The target is a putative lipoprotein from Cyclobacteriaceae.

Target sequence: MNHKAFIFGWILVGLLGCSPSKLQVTEVAEDFVLEKYSTFDFYKTDASGDLGDNYQAGIDFLKGEIAKQMAYRGLLRDEESPQVWVNIGVWVEEQTQTRETGLVTDPGTFNYIGQRRYSWKSETVELGTYKKGTVTLHLVDATENNALWIGTVEEILVSNEDRLRNRIMRGVEKVFIEIP

Starting minibinder sequence: SERAAVRSLLERTEEVIPEDIYEQLLAFIDEVEEEYAAAGKLGPDGGLTLADARAALKEFFRQLRQQ

A model of the two together, with the target as the first chain:
């Protein structure tokens, strides 16, 4: 008996809006397959650094996205009998967006080494600030207490709430694609 | 009861996934239940067992991810 083909239920949010993110997987337990588990719960969530006033809403949204990706792999949150512990580390730092001044921005100022008609120098000019968030996801077998999977992702945090949520959602999707 | 456990499984799933995906899941579960009824594989309650419902959920999401 044939199952009906799934219709792709995701609206593909424009790929043109994706920001670059850096994912780094640092631990994968031997023979680990996430889908062999059925339950999880969040164990420890640490957040530090240049957190905004409403950082908890971002953390809550992040946890919701993780729970959704877990459900897509057959795991549901179970506070009584988790098989997998989920630990989350969040570090937020303010970065200065800068532009270097120099030869490229001052046409005609550089002809020879040591010759200057203008004050040529490499300067860091502050254009503004932005926040970078680093999220570590740490999956632990609740019975054996061994690390199953550890990964870290960096993302630029934006002030627009809808854009921030979209970046969190896509970041979590990217992370879960790399979990076996 | 197993019926209550399956209901709880589905309700917990509904809480964490988009509504349109949950509706597709329910349709998939209904089809699996029809297959099991025709094959005489339903549980004593006349529905899927918890184990079979969980397996159906995993299969549905596996198919969804392969799109």
């Amino acid at each position: 008996m044939n199952h009906k083909a799934f219709i792709f239920g995701w609206i593909l949010v424009g790929l043109l809006g994706c920001s670059p993110s850096k994912l780094q997987v640092t631990e994968v337990a031997e023979d680990f397959v996430l889908e062999k588990y059925s339950t999880f719960d969040f164990y420890k969530t640490d957040a530090s650094g240049d957190l905004g006033d409403n950082y908890q809403a971002g953390i809550d949204f992040l946890k919701g996205e993780i729970a959704k990706q877990m459900a897509y792999r057959g795991l549901l949150r179970d506070e009584e009998s988790p098989q997998v512990w989920v630990n989350i580390g969040v570090w937020v730092e303010e970065q200065t967006q800068t532009r270097e001044t120099g030869l490229v921005t001052d046409p005609g100022t550089f002809n020879y080494i040591g010759q200057r008609r203008y004050s040529w120098k490499s300067e860091t000019v502050e254009l503004g600030t932005y926040k970078k968030g680093t999220v570590t996801l740490h999956l632990v077998d609740a019975t054996e207490n061994n690390a199953l999977w550890i990964g870290t992702v960096e993302e630029i945090l934006v002030s627009n709430e809808d854009r921030l949520r979209n970046r969190i959602m896509r970041g979590v999707e990217k992370v879960f694609i790399e979990i076996p | 009861s197993e019926r209550a456990a399956v209901r709880s499984l589905l309700e917990r799933t509904e809480e964490v996934i988009p509504e349109d995906i949950y509706e597709q899941l329910l349709a998939f579960i209904d089809e699996v239940e029809e297959e099991y009824a025709a094959a005489g594989k339903l549980g004593p309650d006349g529905g899927l067992t918890l184990a079979d419902a969980r397996a159906a959920l995993k299969e549905f999401f596996r198919q969804l991810r392969q799109q």

All structures and binding effects described here are computed, and none is measured experimentally.

The first mutant changes binder threonine 13 to valine, arginine 54 to phenylalanine and leucine 64 to tryptophan. In helix 1, Thr13 grazes target Leu76; in helix 3, Arg54 rests on target Ser38 and Leu64 has no lasting contact. Predicted affinity is essentially unchanged, so the starting design remains the template, the best design so far. Val13, Phe54 and Trp64 meet target Leu76, Ser38 and Tyr72, respectively, but losses elsewhere, including the hydrogen bond from binder Lys58 to Ser38, may offset this packing.

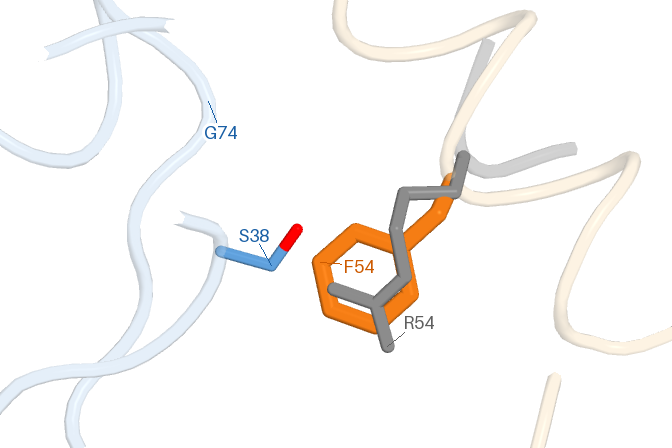
Arginine 54 to phenylalanine beside target Ser38 and Gly74, with the old side chain gray, the new one orange and target residues blue. The close-ups each come from a single predicted structure, whose polar contacts are dashed; the discussion ignores those that don't recur across predictions.

The next mutation, valine 16 to alanine, shortens a helix 1 side chain that lies against target Ala67. It is predicted to be harmless but is not adopted. Ala16 only brushes target Ala67, Lys68 and Ala71, suggesting that the valine contributes little.

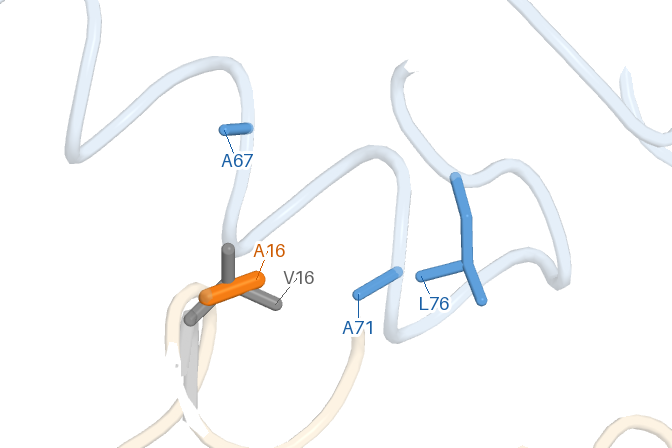
Valine 16 to alanine near target Ala67, Ala71 and Leu76.

Glutamate 11 to arginine reverses a helix 1 charge that has no steady target partner. Computed binding stays level, and the template stands. Arg11 also finds no partner, which probably explains the indifference.

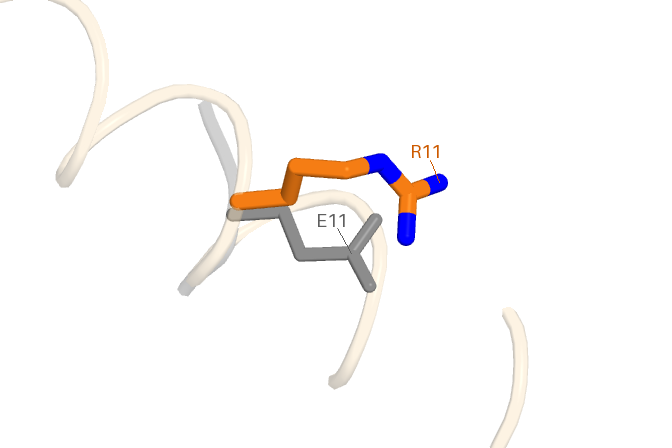
Glutamate 11 to arginine, with no target residue close enough to draw.

Phenylalanine 60 to leucine and glutamine 63 to valine alter helix 3 positions that lack persistent target contacts. Predicted affinity is lower. The mutant cannot be placed reliably on the target, and direct contacts do not explain the loss; poorer support of the helix is one possibility.

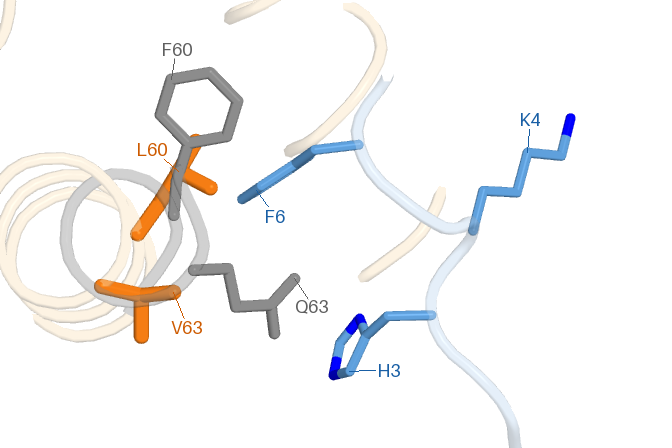
Phenylalanine 60 to leucine and glutamine 63 to valine, overlaid on the template pose near target His3, Lys4 and Phe6.

Another mutant combines binder glutamate 35 to glycine in helix 2 with phenylalanine 61 to isoleucine and glutamine 63 to alanine in helix 3. Only Phe61 engages the target, at Ala71 and Tyr72. The predicted loss is large, and the binding geometry becomes uncertain. Lost aromatic packing or helix destabilization by glycine could be responsible, but their effects are not separated.

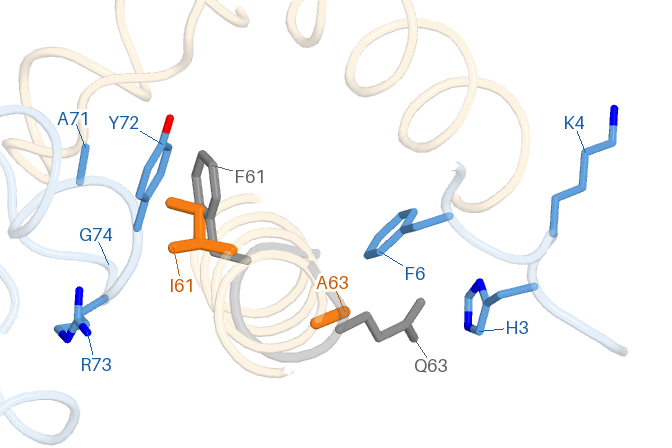
Phenylalanine 61 to isoleucine and glutamine 63 to alanine on the template pose, with target residues including Ala71 and Tyr72.

Arginine 12 to phenylalanine replaces a helix 1 residue that hydrogen-bonds to the backbone of target Arg77. Computed binding goes up sharply, and this mutant becomes the template. The binder shifts, and Phe12 nestles among target Phe40, Ala67, Ala71, Leu75, Leu76 and Arg77. Covering this largely nonpolar patch probably outweighs the lost hydrogen bond. Binder Arg54 also gains a hydrogen bond to the target Gly74 backbone, while binder Lys58 loses those to target Tyr37 and Ser38.

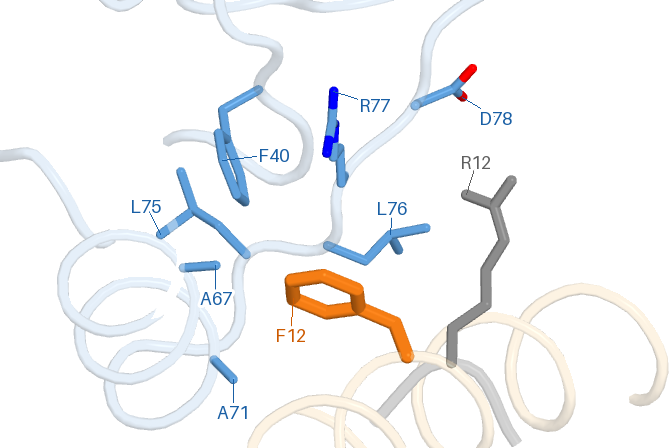
Arginine 12 to phenylalanine among target Phe40, Ala67, Ala71, Leu75, Leu76 and Arg77.

On this template, phenylalanine 12 to glutamine accompanies threonine 13 to valine and arginine 54 to tryptophan. Phe12 covers the nonpolar patch, Thr13 skims target Ala71, and Arg54 contacts target Ser38 and Gly74. The mutant is far inferior by the score. Gln12 hydrogen-bonds to the target Arg77 backbone and all the new side chains reach target Leu76, but most of the patch is vacated. Trp54 also lacks the bond to Gly74, so either loss may contribute.

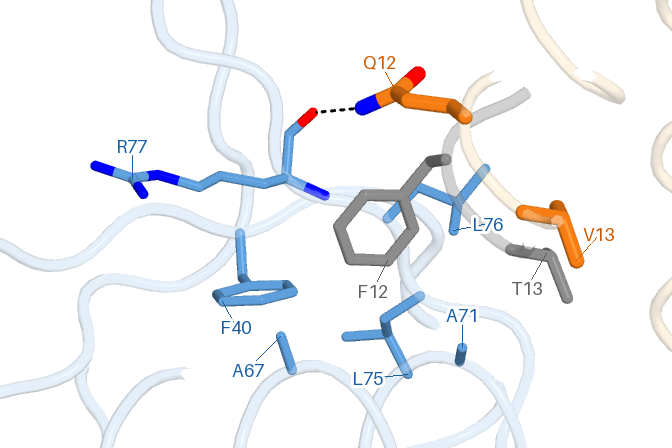
Phenylalanine 12 to glutamine and threonine 13 to valine near target Ala71, Leu76 and Arg77.

Phenylalanine 12 to arginine, arginine 54 to tyrosine and glutamine 66 to alanine again alter the contacts at the patch and at target Ser38 and Gly74, together with a noncontacting helix 3 position. Predicted affinity is much lower. Arg12 recovers its bond to target Arg77 without the ring's packing, and Tyr54 retains only Ser38. Apparently nothing here compensates for removing Phe12.

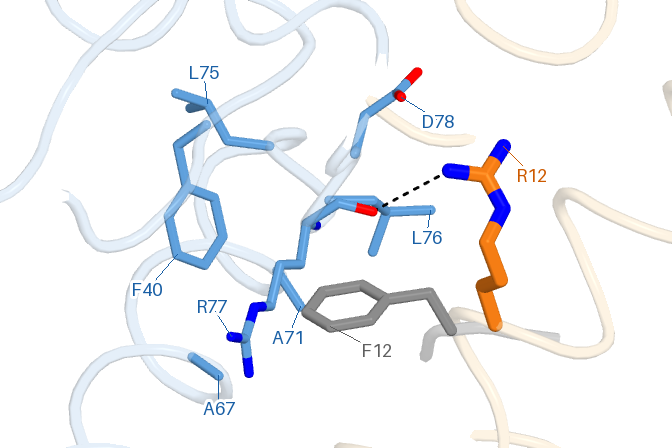
Phenylalanine 12 to arginine beside target Phe40, Ala71, Leu76 and Arg77.

Leucine 9 to phenylalanine is then paired with phenylalanine 12 to arginine. Leu9 leans on target Leu76, one helical turn from Phe12 on the patch. The pair is predicted to be helpful and is carried forward. In a shifted pose, Phe9 and Arg12 both press against Leu76, and Arg12 hydrogen-bonds to the target Arg77 backbone. Binder Pro18 reaches target Lys68, and binder Arg65 regains a salt bridge with target Glu35. Because this mutant differs from the starting design only at position 9, Phe9 accounts for the predicted gain over that design, perhaps because its larger ring reseats the binder.

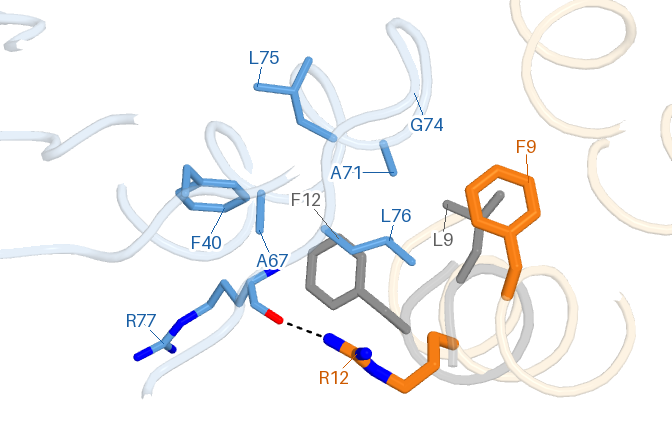
Leucine 9 to phenylalanine and phenylalanine 12 to arginine near target Gly74, Leu75, Leu76 and Arg77.

Alanine 55 to glutamate, leucine 64 to tryptophan and glutamine 66 to alanine change helix 3 residues with no stable target contact. Predicted affinity is higher, and all three enter the template. Trp64 lightly touches target Tyr72, while Glu55 and Ala66 remain unengaged, so these contacts offer little explanation.

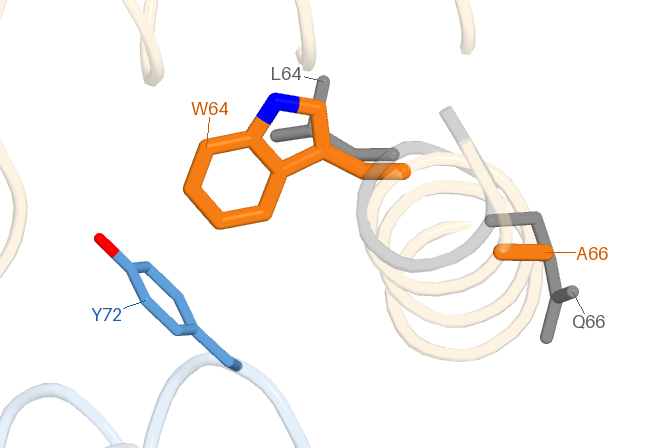
Leucine 64 to tryptophan and glutamine 66 to alanine, with target Tyr72.

Isoleucine 17 to threonine affects the loop after helix 1, where Ile17 sits against target Tyr72. The mutation is predicted to be very harmful, and no dependable pose emerges. A smaller, polar side chain is probably a poor partner for the tyrosine ring.

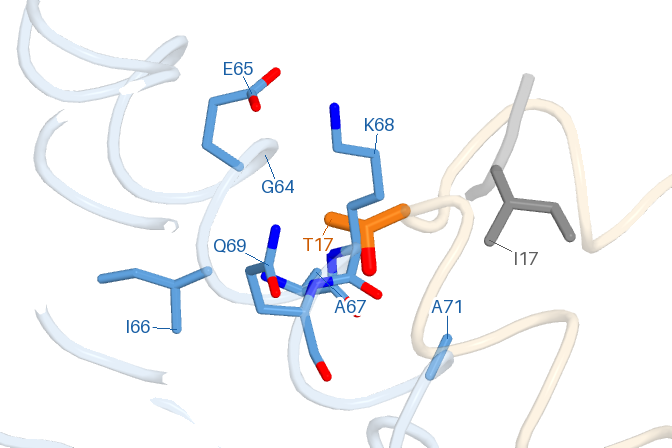
Isoleucine 17 to threonine, overlaid on the template pose near target Ala67, Lys68 and Ala71.

Arginine 12 to tyrosine and threonine 13 to aspartate replace neighbors facing target Leu76. Arg12 packs there and bonds to target Arg77, whereas Thr13 makes only glancing contact. Computed binding goes down steeply, and the binder's placement is unresolved. Since phenylalanine is favorable at position 12 in an earlier template, a ring alone is an unlikely explanation. The tyrosine hydroxyl, crowding with binder Phe9, or a carboxylate beside Leu76 could each matter.

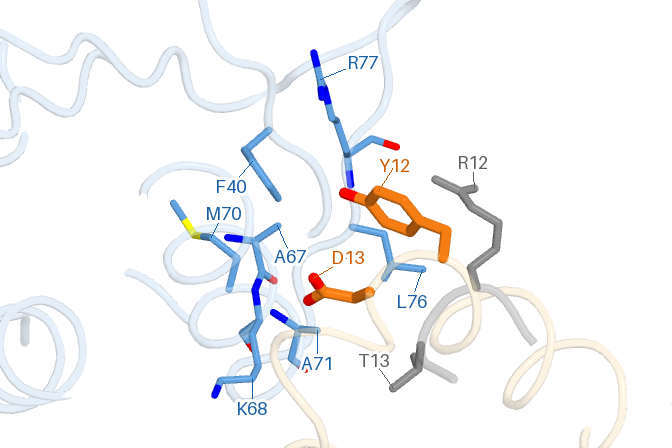
Arginine 12 to tyrosine and threonine 13 to aspartate on the template pose, near target Ala71, Leu76 and Arg77.

The next mutant carries valine 16 to tryptophan, arginine 54 to tyrosine and leucine 57 to phenylalanine. Val16 and helix 3 residue Leu57 only skirt the target around Ala71. Arg54 by now hydrogen-bonds to target Ser38 and the backbones of target Glu35, Tyr37 and Gly74. A large predicted loss follows, with no trustworthy pose. Tyrosine is unlikely to reproduce arginine's network, and the other rings may crowd the interface.

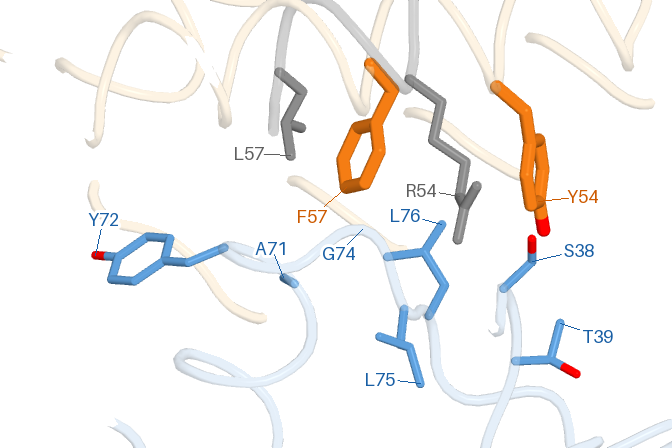
Arginine 54 to tyrosine and leucine 57 to phenylalanine near target Ser38, Ala71, Tyr72 and Gly74.

Arginine 12 to histidine and phenylalanine 61 to leucine alter the contacts with target Leu76 and Arg77 and with target Tyr72, respectively. By the score, the mutant is markedly inferior. Its position on the target is uncertain, but the shorter side chains may fail to reach their partners. Both mutants lacking Phe61 fare badly, although neither isolates that change.

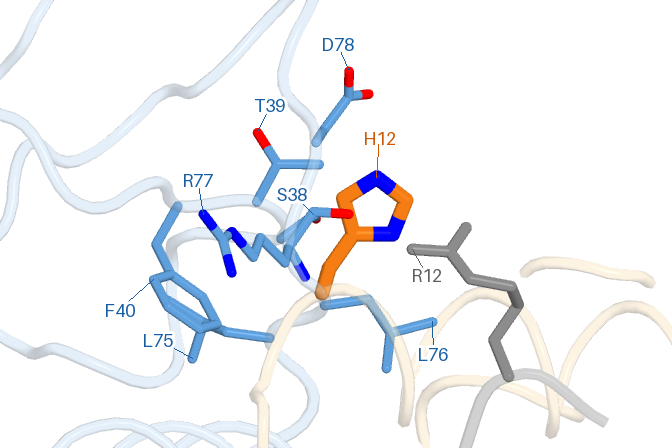
Arginine 12 to histidine, overlaid on the template pose beside target Phe40, Leu76 and Arg77.

Phenylalanine 9 to valine, arginine 12 to lysine and arginine 54 to threonine replace the residues resting on target Leu76 and the hydrogen-bond donor beside target Ser38. Computed binding goes down. Val9 and Lys12 still meet Leu76, but the bond to target Arg77 disappears and Thr54 scarcely reaches Ser38. Binder Lys58 picks up hydrogen bonds to Ser38 and the target Tyr37 backbone, which may cushion the loss.

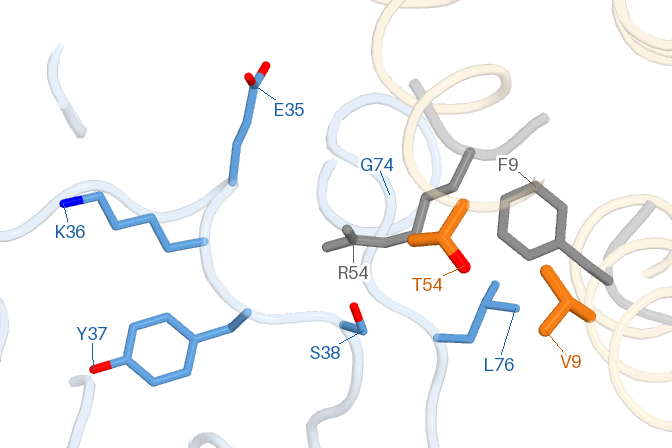
Arginine 54 to threonine and phenylalanine 9 to valine near target Tyr37, Ser38, Gly74 and Leu76.

Arginine 54 to asparagine and arginine 65 to glutamine put neutral amides into helix 3. Arg54 supplies the network around target Ser38, while Arg65 pairs with target Glu35 and lies against the like-charged target Arg73. Predicted affinity is far lower, and no reliable arrangement is found. The amides probably lack the reach and charge for the original interactions, outweighing any relief of repulsion.

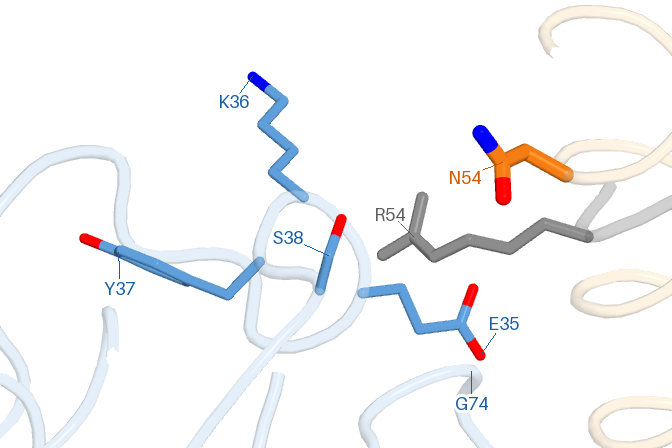
Arginine 54 to asparagine on the template pose, near target Glu35, Tyr37, Ser38 and Gly74.

Isoleucine 17 to valine is combined with arginine 54 to phenylalanine and glutamate 55 to alanine. Ile17 contacts target Tyr72, Arg54 holds its network, and Glu55 has no regular partner. The combination is predicted to be strongly harmful. Val17 still meets Tyr72, while Phe54 lies on target Ser38 and Leu76 without hydrogen bonds. Phe54 is tolerated in the first mutant, where Arg54 has no such network, so its cost plausibly depends on the template; the other mutations may also contribute.

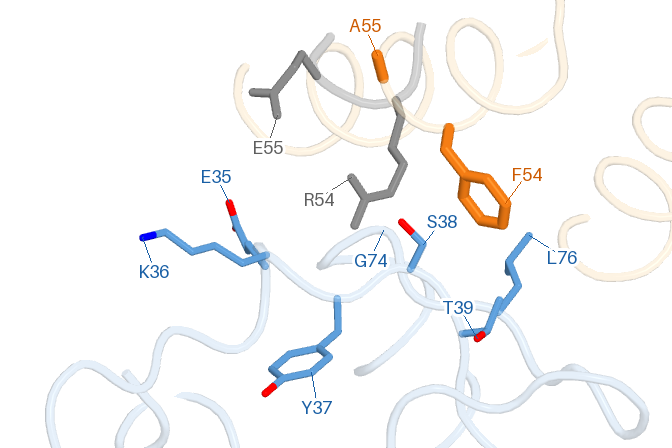
Arginine 54 to phenylalanine and glutamate 55 to alanine near target Glu35, Ser38, Gly74 and Leu76.

The best design overall carries leucine 9 to phenylalanine, alanine 55 to glutamate, leucine 64 to tryptophan and glutamine 66 to alanine. Its predicted affinity is far higher than that of the starting design, and its interface is modelled with confidence.

Final sequence: SERAAVRSFLERTEEVIPEDIYEQLLAFIDEVEEEYAAAGKLGPDGGLTLADAREALKEFFRQWRAQ

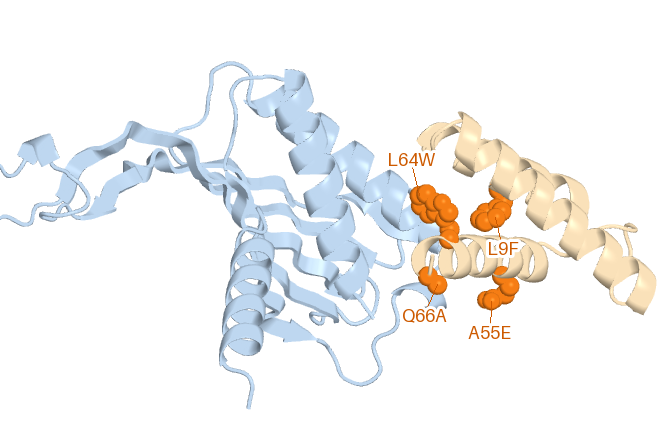
The final complex, with the target pale blue, the binder pale orange and side chains that differ from the start as orange spheres.

The predictions favor an aromatic side chain on binder helix 1 against target Leu76, best supplied by Phe9 with Arg12 alongside to bond to the target Arg77 backbone; Phe12 with Leu9 is a lesser alternative. They also favor hydrophobic cover of target Tyr72 by binder Ile17 and Phe61, with the clearest evidence for Ile17. On helix 3, the favored design has long, basic side chains: Arg54 bonds to target Ser38 and nearby backbone, Lys58 bonds to the target Glu35 backbone, and Arg62 and Arg65 form salt bridges with that glutamate. Glu55, Trp64 and Ala66 are favored as a set, while binder positions 11 and 16 tolerate arginine and alanine, respectively, in the starting design. The predictions argue against a small polar residue at position 17 and, on evidence from combined mutations, against shrinking Phe60 or Phe61, pairing Tyr12 with Asp13, or replacing Arg54 once its hydrogen bonds have formed.